Student: The target is the ribonuclease P protein component from Buchnera aphidicola.

Target sequence: MNKNYFFSKKLRLLNYVDINKVYKNHSFFRIKAFQMIILSRLSYLEYPRLCINISKKYIKLSCDRNRIKRLVRESFRKLQYDLIKMDYIILFTSNISNISNIILNRNLGNLWNYYVFPNY

Starting nanobody, numbered sequentially: EVQLVESGGGLVQPGGSLRLSCTASGMDGRILLMGWYRQAPGNQRELAATIFLGIVKNYADSVKGRFTISRDKNTVYLQMNSLKPEDTAVYYCHLVLAKRGEPLKEYWGQGTQVTVSS

Computed backbone of the complex, before any changes:
């Protein structure tokens, strides 16, 4: 079976109503580590979905925000078949623009590991 | 076929305690979430307590400090202390399974009556 690992449109959590549901108190599945927070909510869809929320308050340069977004998307798309099929929002709690790609990728892997099937 | 067997309900005086249990069997997948919802007559079914991945516990505000959820393998427990008449409800076991390649599946128990009255 040929699986694609693209960050396709279906993996994007874009609907305002669905995003808001993840933010509300029903988002009981909150993990905080490495100056990042993953919020998650049961969705019952065939695939996981991701919303990335990077505040300009913390990360001022658009090139830094775009670099971080690409790294987050990369980590998510590679795990899309191993992640529990929920709706996810990733938040940043501080300026991490000076953290290297190697360290950020490692931290993302450890953070997503809470939601990967072998890690239950 | 998935089965949920609930026990531990009953009649108790205010201030008393009960321990509910629910054992899941016949599962094709991994337990993502187990928990308890409750429904009083004339009301909607509402969350009482959940345990996610066996470690993250969540409680309704109305039961915090009085109820404790725990899980041992396929069995979830709800220790209910300092019971009040407003805790009177049918308590339903809730199970969410995750299986690689499939959407999440949820299952409900048949319910067990908890009655708190003098």
């Amino acid at each position: 079976m040929n699986k694609n690992y693209f960050f396709s449109k279906k993996l994007r959590l874009l609907n305002y109503v669905d995003i808001n549901k993840v933010y509300k108190n029903h988002s009981f599945f909150r993990i905080k580590a490495f100056q990042m927070i993953i919020l998650s909510r049961l969705s019952y869809l065939e695939y996981p979905r991701l919303c990335i929320n990077i505040s300009k308050k913390y990360i001022k340069l658009s090139c830094d925000r775009n670099r971080i977004k690409r790294l987050v998307r990369e980590s998510f798309r590679k795990l899309q078949y191993d992640l529990i099929k929920m709706d996810y929002i990733i938040l940043f709690t501080s300026n991490i623009s000076n953290i290297s790609n190697i360290i950020l990728n490692r931290n993302l892997g450890n953070l997503w590991n809470y939601y990967v099937f072998p890690n239950y | 076929e998935v089965q949920l067997v609930e026990s531990g309900g009953g009649l108790v005086q205010p201030g008393g305690s009960l321990r509910l249990s629910c054992t899941a069997s016949g599962m094709d997948g991994r337990i993502l979430l187990m928990g308890w919802y409750r429904q009083a007559p004339g009301n909607q079914r509402e969350l009482a307590a959940t345990i996610f991945l066996g470690i993250v516990k969540n409680y309704a505000d109305s039961v915090k400090g009085r109820f404790t959820i725990s899980r041992d393998k396929n069995t979830v427990y709800l220790q209910m202390n300092s019971l009040k008449p407003e805790d009177t409800a049918v308590y339903y076991c809730h199970l969410v399974l995750a299986k690689r390649g499939e959407p999440l599946k949820e299952y409900w128990g048949q319910g067990t009556q908890v009655t708190v009255s003098s």

All structures and binding outcomes here are computed rather than measured.

What is your best estimate of how the binder edits Phe52→Leu and Lys99→Arg affect binding?

Tutor: They weaken it, by this estimate. In CDR2, Phe52 rests against the target's Phe29, Met86 and Tyr115, while the smaller leucine reaches only Phe29. CDR3 position 99 grazes target Phe117 either way. Lost packing may explain the drop, though neither edit is isolated. The start remains the working design.

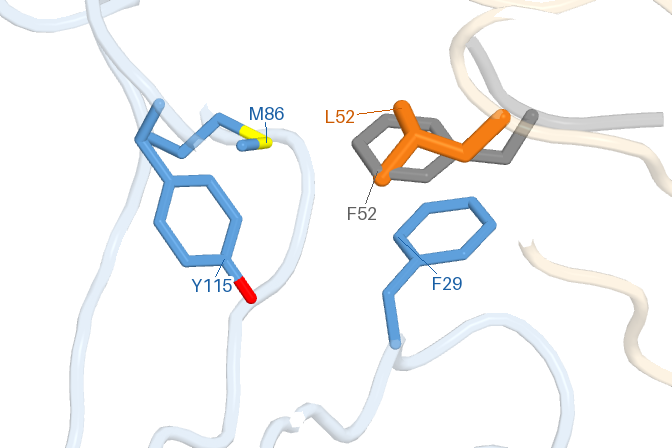
Phe52→Leu beside target Phe29, Met86 and Tyr115, with the old side chain gray, the new one orange and target residues blue. Dashes in these pictures mark polar contacts in a single prediction; the description keeps to bonds found in a majority of the models.

Student: Is Arg30→Lys with Leu33→Ile worth pursuing?

Tutor: No, predicted binding is worse. In CDR1, Arg30 brushes target Phe117, whereas lysine finds no lasting partner. Ile33 keeps leucine's contact with target Phe29 and adds Leu42, so the contacts offer no clear explanation.

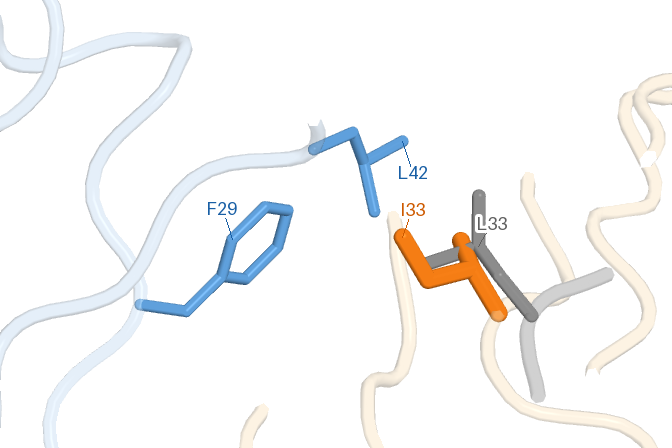
Leu33→Ile with target Phe29 and Leu42.

Student: Should Leu32→Phe with Arg100→Tyr be avoided?

Tutor: Yes, predicted binding falls sharply, and the binder cannot be placed reliably. Beforehand, CDR1's Leu32 touches target Ile84, while CDR3's Arg100 forms a salt bridge with Asp82 and lies against Phe117. Tyrosine lacks the charge for that bridge, but crowding by Phe32 could also be responsible.

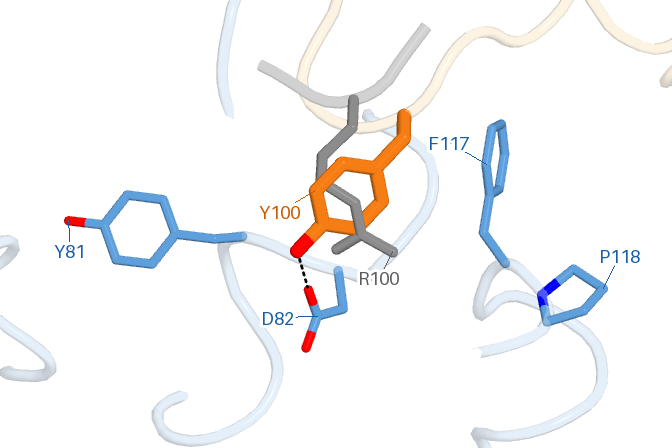
Arg100→Tyr near target Tyr81, Asp82, Phe117 and Pro118.

Student: Is Leu53→Gly with Glu102→Lys neutral?

Tutor: No, it is predicted to be detrimental. Glycine gives up CDR2's light touch on target Ile84 and Tyr114, and binder Leu33 loses Phe29. CDR3 position 102 still skims target Lys85, now with a like charge. A looser loop or repulsion could each contribute.

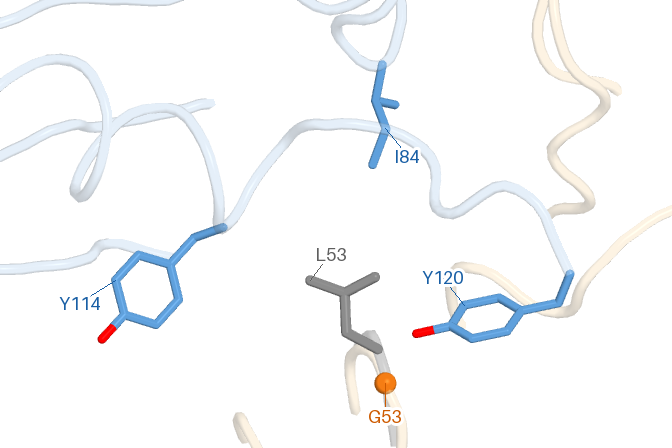
Leu53→Gly near target Ile84, Tyr114 and Tyr120.

Student: How would you estimate Ala98→Tyr with Pro103→Gln, both in CDR3?

Tutor: Binding weakens, by this estimate. Tyrosine meets target Phe117, as alanine does. Gln103 keeps proline's contact with target Glu46 and hydrogen-bonds to Tyr44's backbone, but loses Leu45. Proline's rigidity may be missed, or tyrosine may be too bulky.

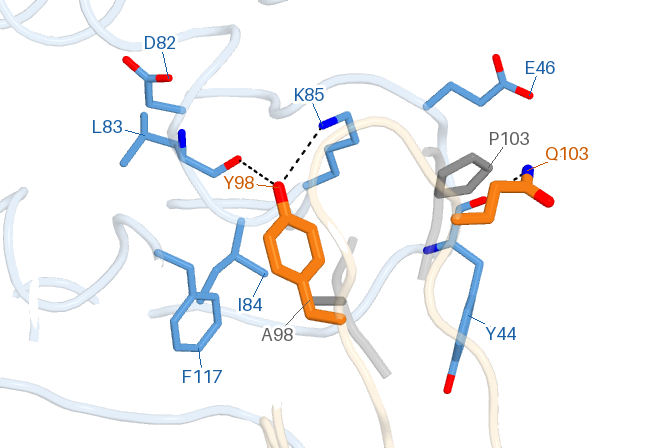
Pro103→Gln and Ala98→Tyr amid target residues including Tyr44, Glu46, Ile84 and Phe117.

Student: Is Leu104→Ile worth pursuing?

Tutor: No, it is expected to bind worse. Both side chains at this CDR3 position nestle against target Leu42 and Tyr44, so the contacts don't explain it. Isoleucine branches nearer the backbone and perhaps fits less comfortably.

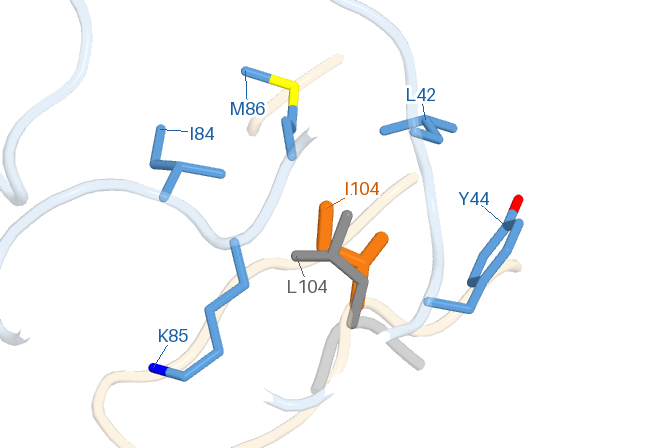
Leu104→Ile with target Leu42, Tyr44 and neighboring residues.

Student: Should Gly101→Leu be avoided?

Tutor: Yes, modelled binding drops. Gly101 in CDR3 makes a backbone hydrogen bond to target Lys85. Leucine exchanges it for contact with Lys3 and Tyr81, which suggests that glycine's flexibility and close approach are worth more than added nonpolar surface.

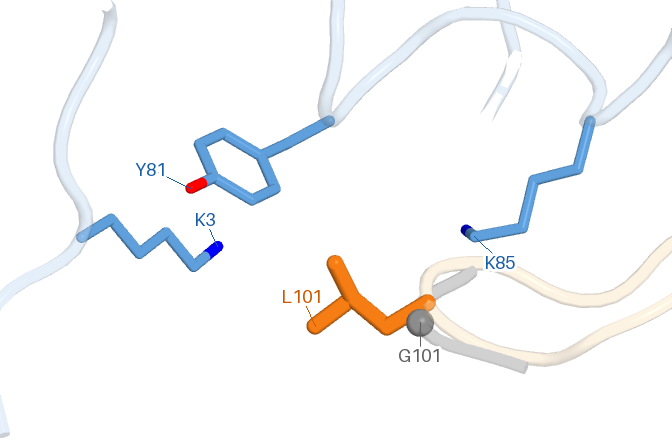
Gly101→Leu with target Lys3, Tyr81 and Lys85.

Student: Is Glu106→Val neutral?

Tutor: No, it is strongly detrimental in the prediction. CDR3's Glu106 both leans on target Tyr44 and hydrogen-bonds to it. Valine keeps the touch but has no polar group, so this spot probably prefers an acidic or hydrogen-bonding side chain.

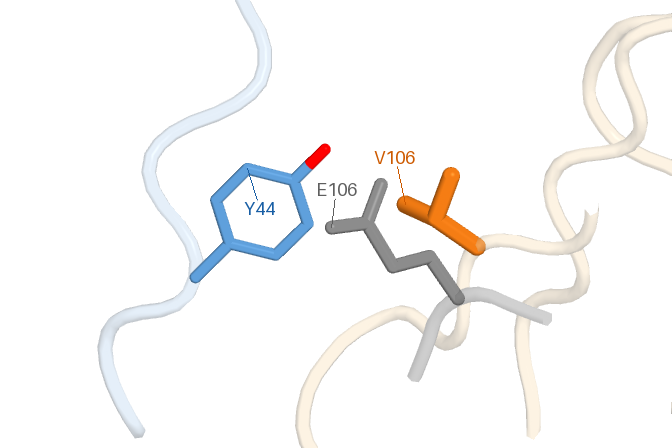
Glu106→Val beside target Tyr44.

Student: What is your estimate for Ile31→Met with Val96→Phe?

Tutor: Much weaker predicted binding, with no trustworthy arrangement of the complex. Ile31 in CDR1 has no consistent target partner, while Val96 in CDR3 sits against target Leu42. A ring may not fit there, although the methionine cannot be cleared of blame.

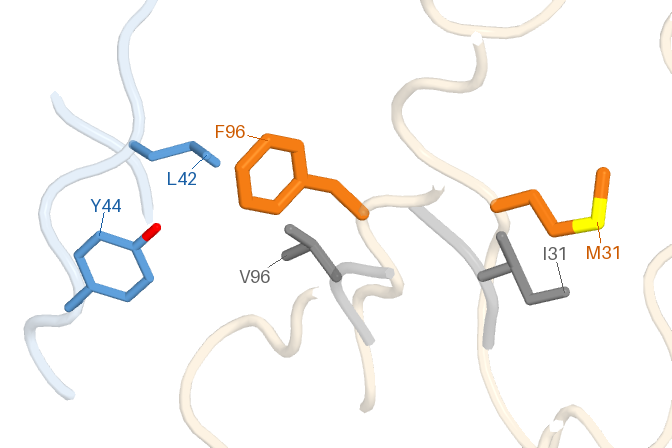
Val96→Phe and Ile31→Met, with target Leu42 and Tyr44.

Student: Is Leu53→Met worth pursuing?

Tutor: Not for binding, which is predicted to be about unchanged. Methionine trades faint contacts with target Ile84 and Tyr114 for packing against Phe29. Meanwhile binder Leu33 loses Phe29 and Phe52 loses Tyr115, so gains and losses seem to cancel. The working design is still the start.

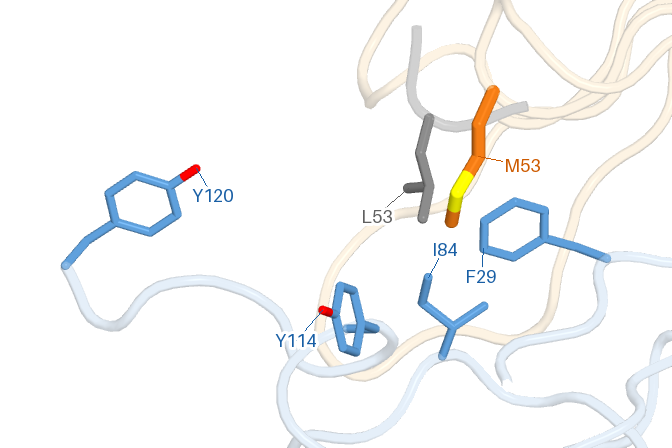
Leu53→Met with target Phe29, Ile84, Tyr114 and Tyr120.

Student: Should Arg30→Phe with Glu106→Asp be avoided?

Tutor: No, the pair boosts predicted binding, and both edits enter the working design. Where arginine only brushes target Phe117, Phe30 settles against Pro118, and binder Ile55 gains Tyr114. Aromatic rings pair well with proline. Asp106 stays against target Tyr44 without the hydrogen bond in this model, yet unlike valine it keeps the negative charge. This step cannot divide the credit.

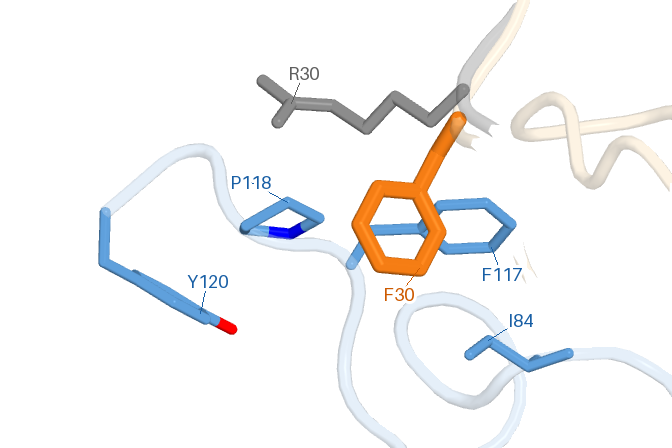
Arg30→Phe with target Ile84, Phe117, Pro118 and Tyr120.

Student: Is Asn58→Leu with Lys99→Arg neutral?

Tutor: No, it is predicted to be beneficial, and both are carried forward. Asn58 in CDR2 touches target Phe28 and hydrogen-bonds to its backbone, whereas leucine moves onto Phe29. Arg99 only grazes target Phe117 and now Lys85. Elsewhere, binder Leu33 gains Leu42, Thr50 gains Phe29 and Leu53 gains Tyr115, while Arg100 loses a hydrogen bond to Tyr81's backbone. Broader hydrophobic packing plausibly outweighs the lost bonds, though neither edit is tested alone.

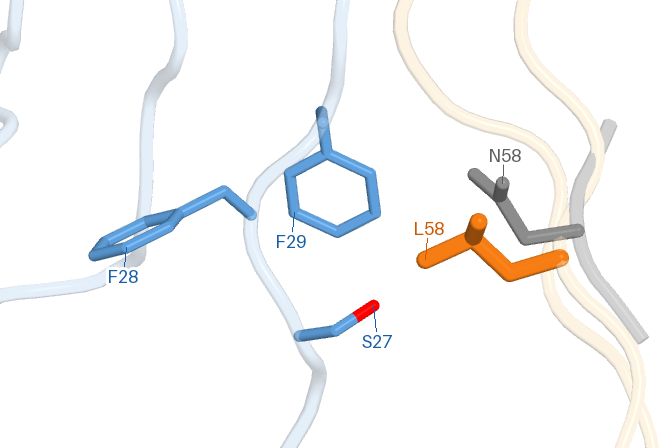
Asn58→Leu with target Ser27, Phe28 and Phe29.

Student: What is your estimate for Phe52→Leu on this working design?

Tutor: It strengthens binding, by this estimate, and is kept. Leucine gives up target Met86 but holds Phe29 and Tyr115, and binder Val96 regains Leu42. In the first step, Leu52 with Arg99 fares worse and misses Tyr115. The difference now is Phe30, Leu58 and Asp106, which may seat the binder so that a smaller side chain fits better.

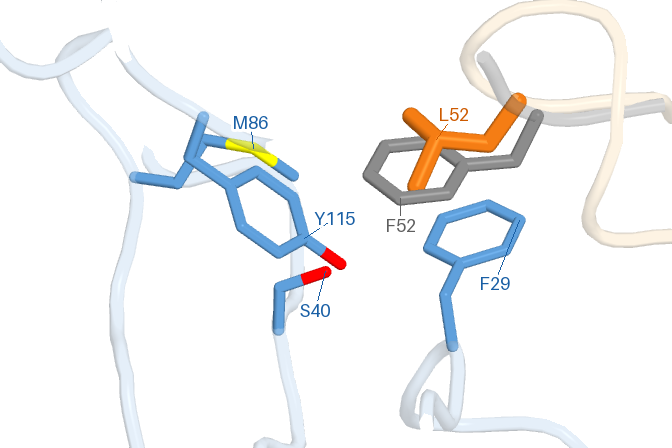
Phe52→Leu with target Phe29, Ser40, Met86 and Tyr115.

Student: Is Ala98→Phe with Asp106→Tyr worth pursuing?

Tutor: No, predicted binding is far worse, and the binder's placement becomes uncertain. In the working design, Ala98 tucks against target Ile84 and Phe117, and Asp106 now does hydrogen-bond to Tyr44. Rings could crowd either site, and tyrosine removes the acid, so either edit might be responsible.

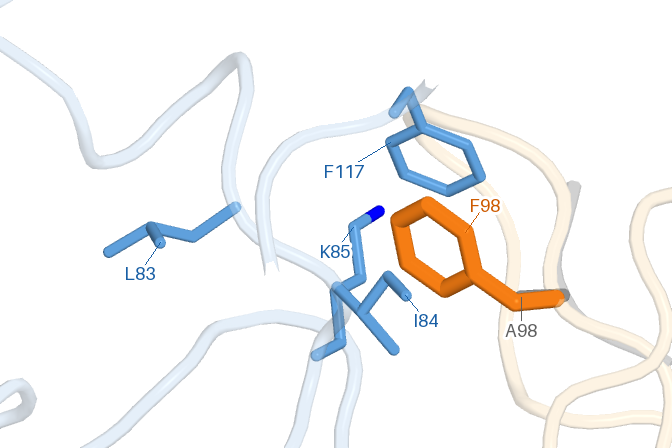
Ala98→Phe laid onto the earlier design's pose, near target Leu83, Ile84, Lys85 and Phe117.

Student: Should Leu52→Pro with Glu102→Asp be avoided?

Tutor: Yes, expected binding drops steeply. Proline keeps target Phe29 but swaps Tyr115 for Phe28, while Asp102 turns a faint touch on Lys85 into a backbone hydrogen bond. Binder Leu32 shifts from Met86 to Phe29, Leu58 gains Ser27 and Phe28, Thr50 loses Phe29, and Leu53 loses Tyr115. Proline may be reshaping CDR2 and drawing it away from Tyr115, though its effect isn't isolated.

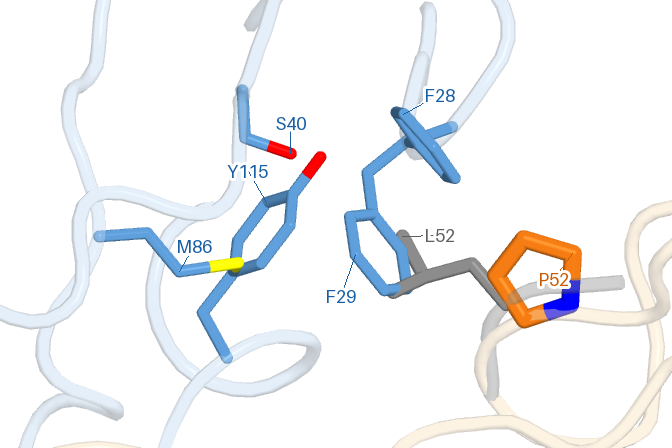
Leu52→Pro with target Phe28, Phe29, Met86 and Tyr115.

Student: Is Leu52→Ile with Val96→Ile neutral?

Tutor: No, it is predicted to be very detrimental. Ile52 also keeps target Phe29 and trades Tyr115 for Phe28. Ile96 only skims Leu42 and Tyr44, where valine sits firmly on Leu42. Binder Leu58 gains Phe28, but Leu32 loses Met86, and Thr50 and Val56 lose Phe29. Both edits stay hydrophobic, so shape is the likely problem at one or both sites.

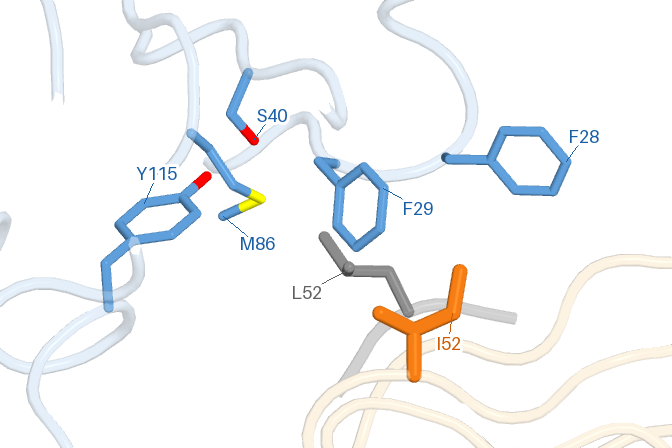
Leu52→Ile with target Phe28, Phe29, Met86 and Tyr115.

Student: Which design comes out best overall?

Tutor: The one carrying Arg30→Phe, Phe52→Leu, Asn58→Leu, Lys99→Arg and Glu106→Asp. It is predicted to bind far better than the start, with a confidently modelled interface.

Final sequence: EVQLVESGGGLVQPGGSLRLSCTASGMDGFILLMGWYRQAPGNQRELAATILLGIVKLYADSVKGRFTISRDKNTVYLQMNSLKPEDTAVYYCHLVLARRGEPLKDYWGQGTQVTVSS

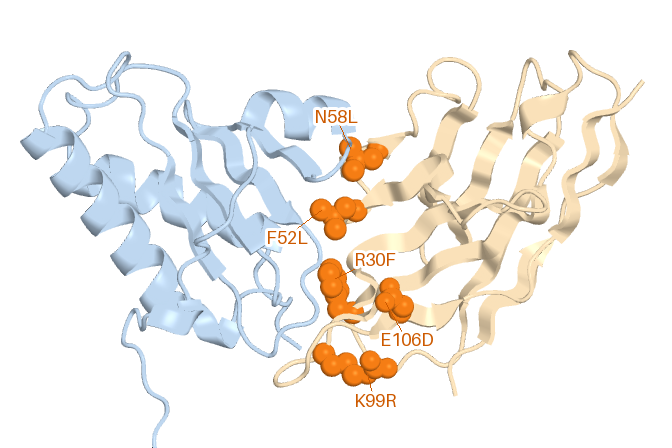
The whole final complex, with the target pale blue, the binder pale orange and side chains that differ from the start as orange spheres.

Student: So what does this target want from a binder?

Tutor: The predictions favor a closely fitted, mostly hydrophobic face. Target Phe29 gathers binder Leu33, Thr50, Leu52, Val56 and Leu58, while Leu52, Leu53 and Ile55 cover the helix bearing Tyr114 and Tyr115. The patch around target Ile84 and Phe117 takes an aromatic Phe30, an aliphatic Leu32 and a small Ala98. The target's stretch from Leu42 to Glu46 takes Val96, Pro103 and Leu104.

At the polar sites, the predictions favor keeping Arg100 opposite target Asp82, an acid at binder position 106 beside Tyr44, and glycine at 101 near Lys85.

They disfavor Ile104, Leu101 and Val106, each tested alone. Rings at binder positions 32, 96 and 98, tyrosine at 100 or 106, and proline or isoleucine at 52 also look risky, though that evidence comes from paired edits. At 52, the favored leucine appears to help only once the rest of the interface lets it reach both Phe29 and Tyr115.